# A nanobody against a Streptomyces DUF952 domain-containing protein

Target, the DUF952 domain-containing protein: MLFHVVPLDDWLHAPDRPYAPRALAEEGFIPCTADEELALAVADAHFRDAVGPVMALMIDERRLDARVCWEPAPRIHGRVNRSAVAGMLEVRRDADGRAVEFALWS

Starting nanobody, numbered sequentially along the chain: QVQLQESGGGLVQAGGSLRLSCAASGRTFGIFAMAWFRQTPGKEREFVAAIVWIGGTTLYADSVKGRLTISRGNAKNTVSLQMNVLKPDDTAVYYCAAFNPTGDVQYAYWGQGTQVTVSS

All structures and effects described here come from prediction, not measurement, and real binding may differ.

## CDR2 and the surface around target Pro53

The first variant changes binder leucine 59 to asparagine and threonine 102 to tyrosine, and the predicted effect on binding is unfavorable. In the starting design, Leu59 of CDR2 rests against target Leu8, Asp9 and Pro53, while Thr102 of CDR3 grazes target Ala86. The variant cannot be placed reliably, so lost nonpolar contact is only a possible cause. The starting design remains the incumbent, the best so far.

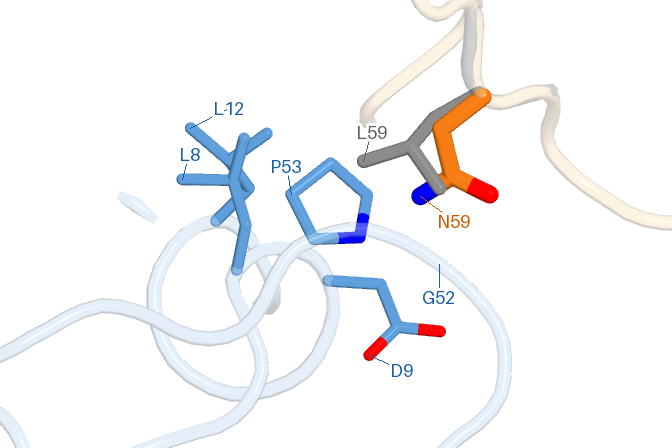
Leucine 59 to asparagine, overlaid on the earlier pose, with the old side chain gray, the new one orange, and target residues including Leu8, Asp9 and Pro53 blue. Dashes in these pictures mark polar contacts in a single prediction; the text goes by what most predictions agree on, which may be fewer bonds.

Changing leucine 59 to phenylalanine and tyrosine 107 to phenylalanine is classed as reducing predicted affinity. The incumbent's Tyr107, in CDR3, lies against target Trp11, Val85 and Met88. Again no dependable pose emerges, and either added bulk at 59 or the missing hydroxyl at 107 could be responsible. Neither change is kept.

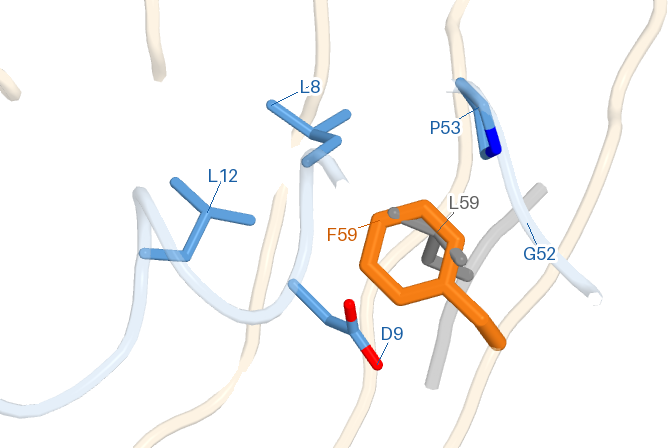
Leucine 59 to phenylalanine, beside target Leu8, Asp9 and Pro53.

It would seem that changing valine 52 to arginine and asparagine 100 to arginine leaves predicted affinity lower. Binder Val52 touches target Pro53, whereas Asn100 in CDR3 has no consistent partner. Two long, positive side chains may be hard to accommodate, but the pose is too uncertain to tell. The incumbent stands.

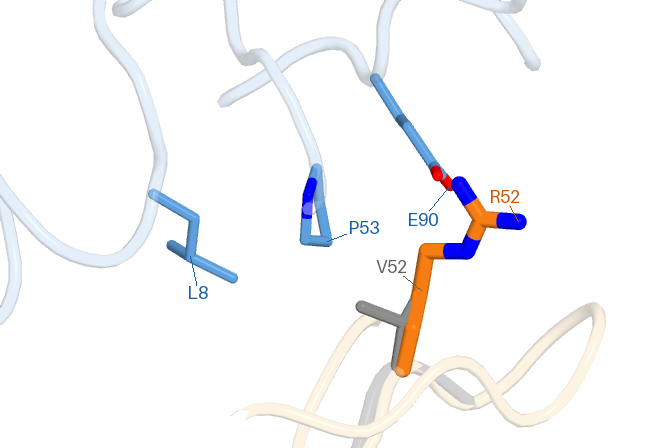
Valine 52 to arginine, overlaid on the earlier pose, near target Leu8, Pro53 and Glu90.

For phenylalanine 29 to aspartate, valine 52 to threonine and tryptophan 53 to leucine together, the computed verdict is favorable. Threonine resembles valine in shape but carries a hydroxyl, and Thr52 keeps target Pro53 while adding a hydrogen bond to target Glu90. Position 29 in CDR1 gives up target Ser106, and position 53 has no stable contact before or after.

The nanobody also shifts: its Gly55 backbone bonds to target Glu90, and its Glu44 loses a salt bridge to target Arg17. Engaging Glu90 plausibly helps, though no change is tested alone. All three enter the incumbent.

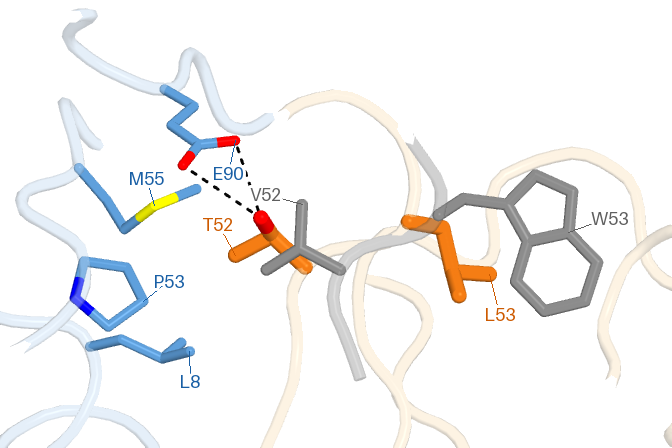
Valine 52 to threonine and tryptophan 53 to leucine, with target Pro53, Met55 and Glu90.

## The target segment from Arg82 to Arg92

Changing threonine 102 to valine and valine 105 to aspartate, both in CDR3, is classed as enhancing predicted affinity. Thr102 only brushes target Arg82 and Val85, while Val102 settles against Val85, a natural nonpolar pairing. Position 105, previously without a regular partner, now just reaches target Arg82, where opposite charges may help, although no salt bridge appears. Both changes carry forward.

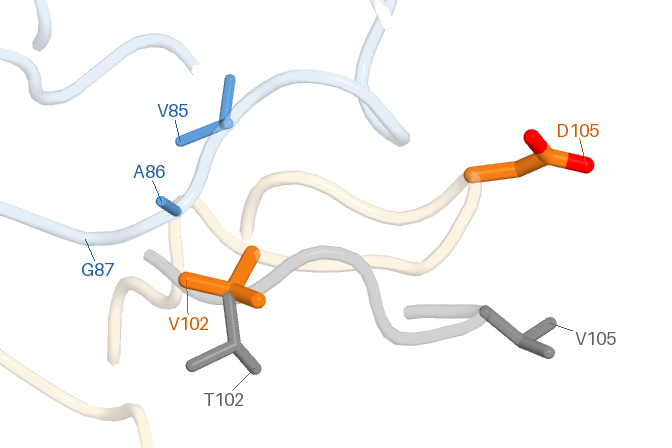
Threonine 102 to valine and valine 105 to aspartate, with target Val85, Ala86 and Gly87.

Changing phenylalanine 32 to tyrosine and glycine 55 to leucine appears to leave modelled affinity higher. In CDR1, Phe32 contacts target Leu8, Trp11, Met55 and Met88; Tyr32 retains Met88 and hydrogen bonds to Trp11. In CDR2, Leu55 preserves the backbone bond to target Glu90 and lays a side chain across Glu90, Arg92 and Ala103. Long charged residues have carbon-rich stems, which may suit leucine. Either change could supply the gain, and both are adopted.

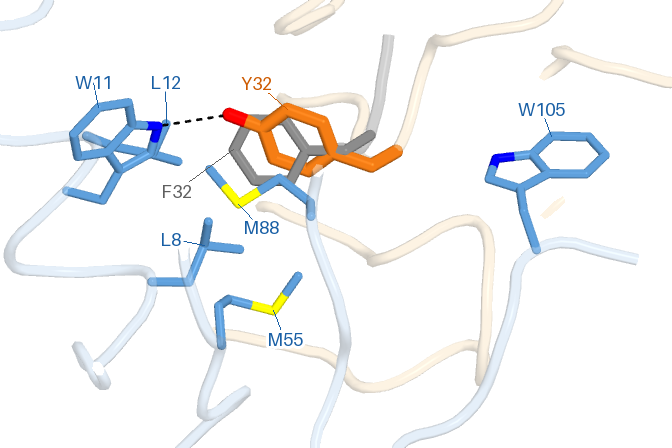
Phenylalanine 32 to tyrosine, among target Leu8, Trp11, Met55 and Met88.

For proline 101 to tyrosine, the predicted effect on binding is neutral. This CDR3 position trades contact with target Val85 and Gly87 for Ala86, Gly87 and Met88. The larger ring seems to redistribute contact without net benefit, and proline stays.

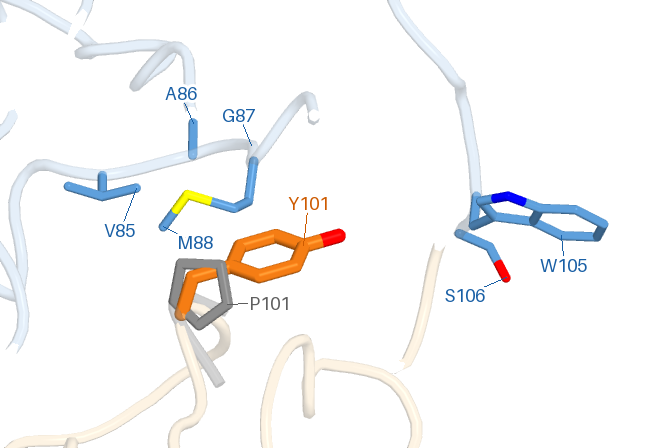
Proline 101 to tyrosine, along target Val85, Ala86, Gly87 and Met88.

## CDR2 against target Glu90 and Ala103

Leucine 55 to histidine is classed as sharply reducing predicted affinity. His55 still meets target Glu90, Arg92 and Ala103, but the backbone hydrogen bond to Glu90 disappears. That loss may contribute, and a flat, polar ring may fit this surface less well than a branched aliphatic chain. The incumbent keeps leucine.

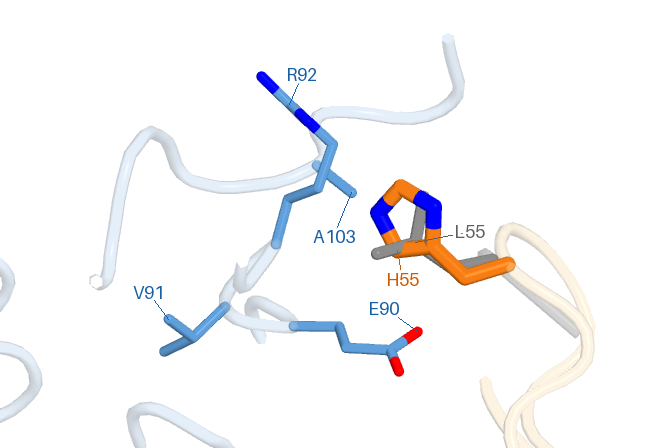
Leucine 55 to histidine, against target Glu90, Arg92 and Ala103.

It would seem that isoleucine 54 to histidine lowers computed affinity. Ile54 sits against target Ala103 and Trp105; histidine keeps both, adds Leu104 and hydrogen bonds to its backbone. These contacts do not explain the decline, though partly burying a polar ring may cost more than the bond repays. Isoleucine is retained.

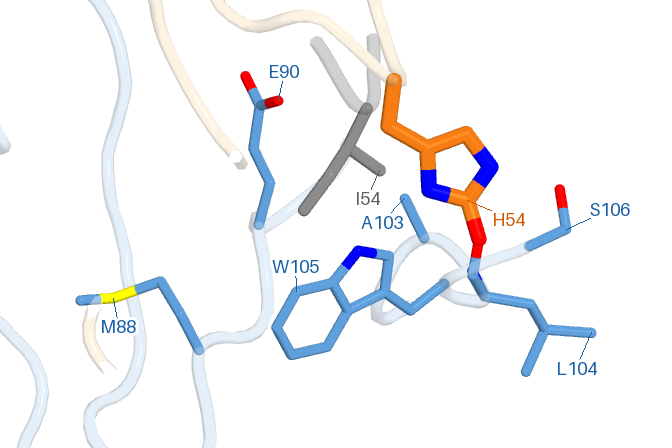
Isoleucine 54 to histidine, beside target Ala103, Leu104 and Trp105.

For threonine 52 to isoleucine with threonine 57 to proline, the prediction is strongly unfavorable. Both threonines hydrogen bond to target Glu90, and neither replacement side chain can. Ile52 reaches further, to target Leu8 and Met55, while Pro57 keeps target Pro53 but loses Gly52. The likely cost is a carboxylate covered without its partners, which salt bridges gained by the framework do not offset. The pair is discarded.

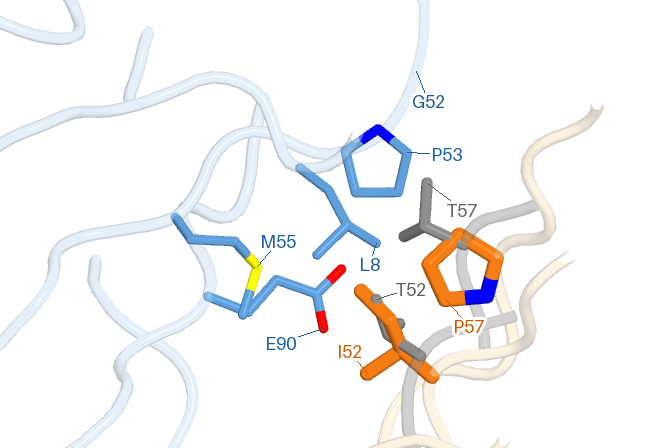
Threonine 52 to isoleucine and threonine 57 to proline, around target Pro53 and Glu90.

## CDR3 near target Arg63

Glycine 103 to aspartate is classed as neutral for predicted affinity. Gly103 scarcely reaches target Arg63, whereas Asp103 forms a salt bridge with it. Such pairs often yield little, because water already solvates both charges well, and that may apply here. Glycine remains.

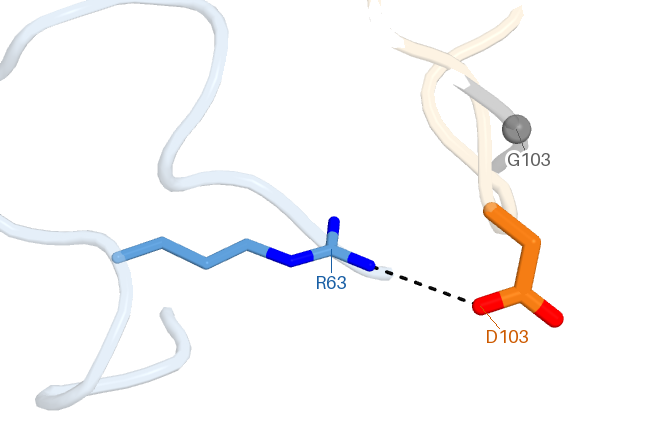
Glycine 103 to aspartate, with the earlier binder overlaid on the new pose, beside target Arg63.

## CDR1 and CDR2 around target Trp105

Changing isoleucine 31 to proline and threonine 57 to serine appears to raise expected affinity. Position 31 only skims target Trp105 in either form. Ser57 lets go of target Gly52 but keeps Pro53 and the bond to Glu90. The binder repositions, bringing framework Phe37 against target Leu12 and Pro15, while Tyr32 loses its bond to target Trp11. A stiffer CDR1 or a smaller residue at 57 might permit this seating. The variant becomes the incumbent.

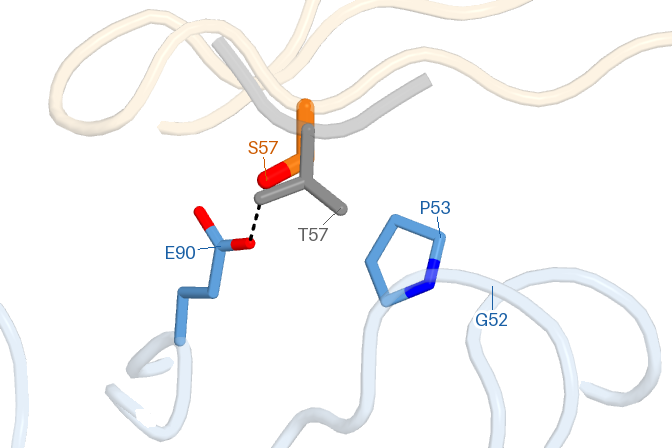
Threonine 57 to serine, with target Gly52, Pro53 and Glu90.

For leucine 53 to glutamate, the computed effect on binding is favorable. Leu53 by now leans on target Trp105, which Glu53 hardly touches, and a backbone hydrogen bond between binder Asp105 and target Arg63 is lost. The contacts offer no explanation for the gain. Glutamate is carried forward.

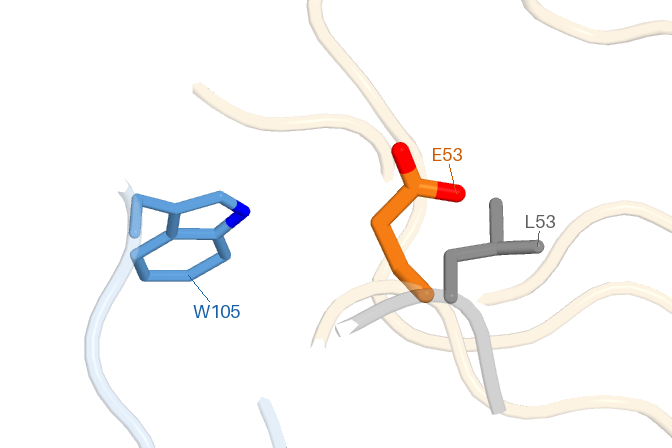
Leucine 53 to glutamate, next to target Trp105.

Tyrosine 32 to tryptophan is classed as reducing modelled affinity. Both rings meet target Gly87, Met88 and Trp105, but binder Thr52 loses target Met55, and binder Asn100 loses target Ala86. The bulkier indole may ease its neighbors off the surface. Tyrosine stays.

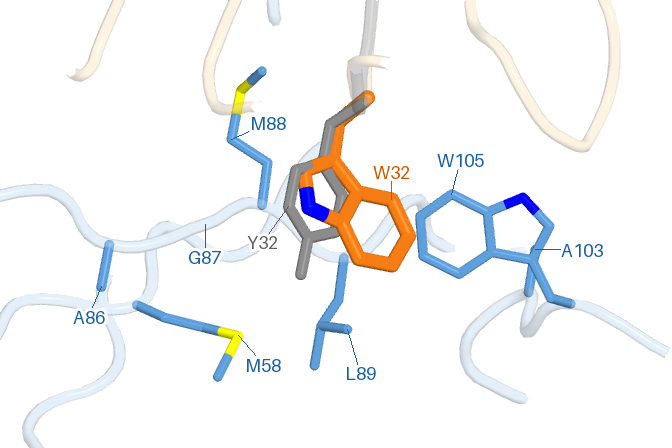
Tyrosine 32 to tryptophan, among target Gly87, Met88 and Trp105.

It would seem that threonine 52 to serine with leucine 55 to phenylalanine leaves predicted affinity lower. Ser52 still bonds to target Glu90 but exchanges Pro53 and Met55 for Trp105, and Phe55 has the same partners as leucine. The pose moves toward target Ser106, and binder Tyr32 leaves target Gly87 and Met88. Shape evidently may matter even when the hydroxyl survives, though the two changes cannot be separated. Neither is adopted.

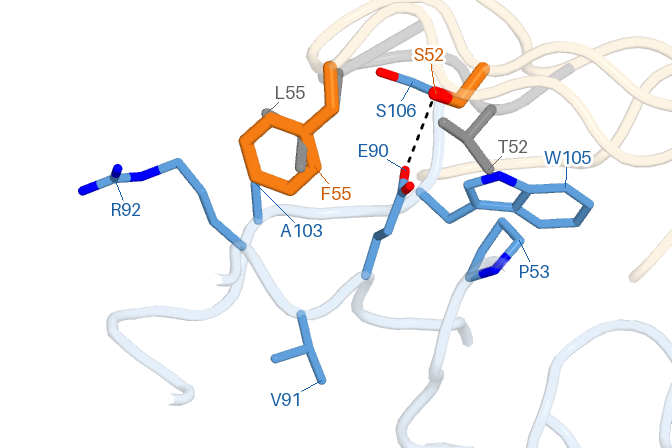
Leucine 55 to phenylalanine and threonine 52 to serine, with target Pro53, Glu90, Arg92 and Trp105.

For isoleucine 54 to valine, leucine 55 to aspartate and phenylalanine 99 to tyrosine, the predicted verdict is strongly unfavorable. In the incumbent, Ile54 covers target Ala103, Leu104 and Trp105, Leu55 lies over target Glu90, and Phe99 of CDR3 meets target Leu12. The variant has no trustworthy placement. Repulsion between Asp55 and target Glu90 is a reasonable suspect, but all three changes reduce nonpolar character. The incumbent is unchanged.

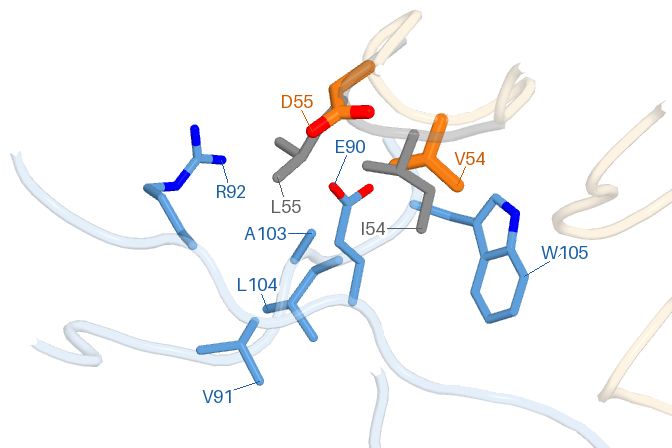
Leucine 55 to aspartate and isoleucine 54 to valine, overlaid on the earlier pose, near target Glu90, Arg92, Ala103 and Trp105.

## The whole interface

The best design overall is the incumbent established by leucine 53 to glutamate: QVQLQESGGGLVQAGGSLRLSCAASGRTDGPYAMAWFRQTPGKEREFVAAITEILGSTLYADSVKGRLTISRGNAKNTVSLQMNVLKPDDTAVYYCAAFNPVGDDQYAYWGQGTQVTVSS

It carries Asp29, Pro31, Tyr32, Thr52, Glu53, Leu55, Ser57, Val102 and Asp105. It is predicted to bind far better than the starting design, with a confidently modelled interface.

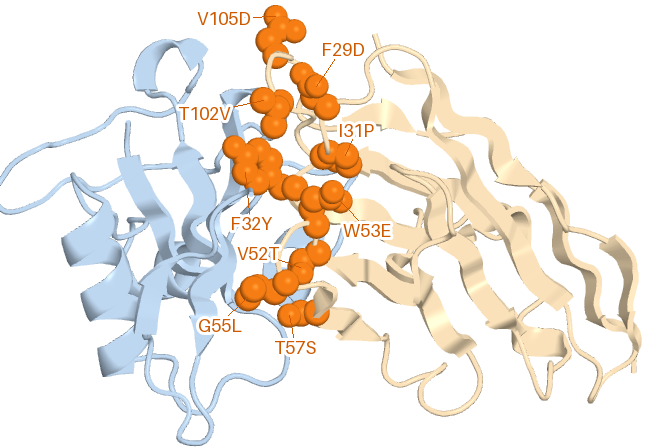
The final complex, with the target pale blue, the binder pale orange and side chains that differ from the start as orange spheres.

The predictions favor a CDR2 that offers target Glu90 small hydroxyl side chains, Thr52 and Ser57, and surrounds them with aliphatic ones: Ile54 by target Trp105, Leu55 across target Glu90, Arg92 and Ala103, and Leu59 by target Leu8 and Pro53. Tyrosine is preferred to tryptophan at binder position 32, against target Met88. In the final model, binder Asn100 and Tyr107 bond to the target backbone, and Val102 meets target Trp105. The binder's aromatic Phe37, Phe47, Phe99 and Trp110 cover target Leu12 and Pro15, while its Glu44 and Arg45 pair with target Arg17 and Asp16, although the framework positions are never varied.

The predictions disfavor histidine at binder positions 54 or 55, and replacing both hydroxyl partners of target Glu90 with nonpolar residues. Combined changes also suggest caution with arginine at 52, aspartate or phenylalanine at 55, and replacements for Leu59. They favor preserving the fit of these small polar and aliphatic side chains over simply adding another hydrogen bond or salt bridge.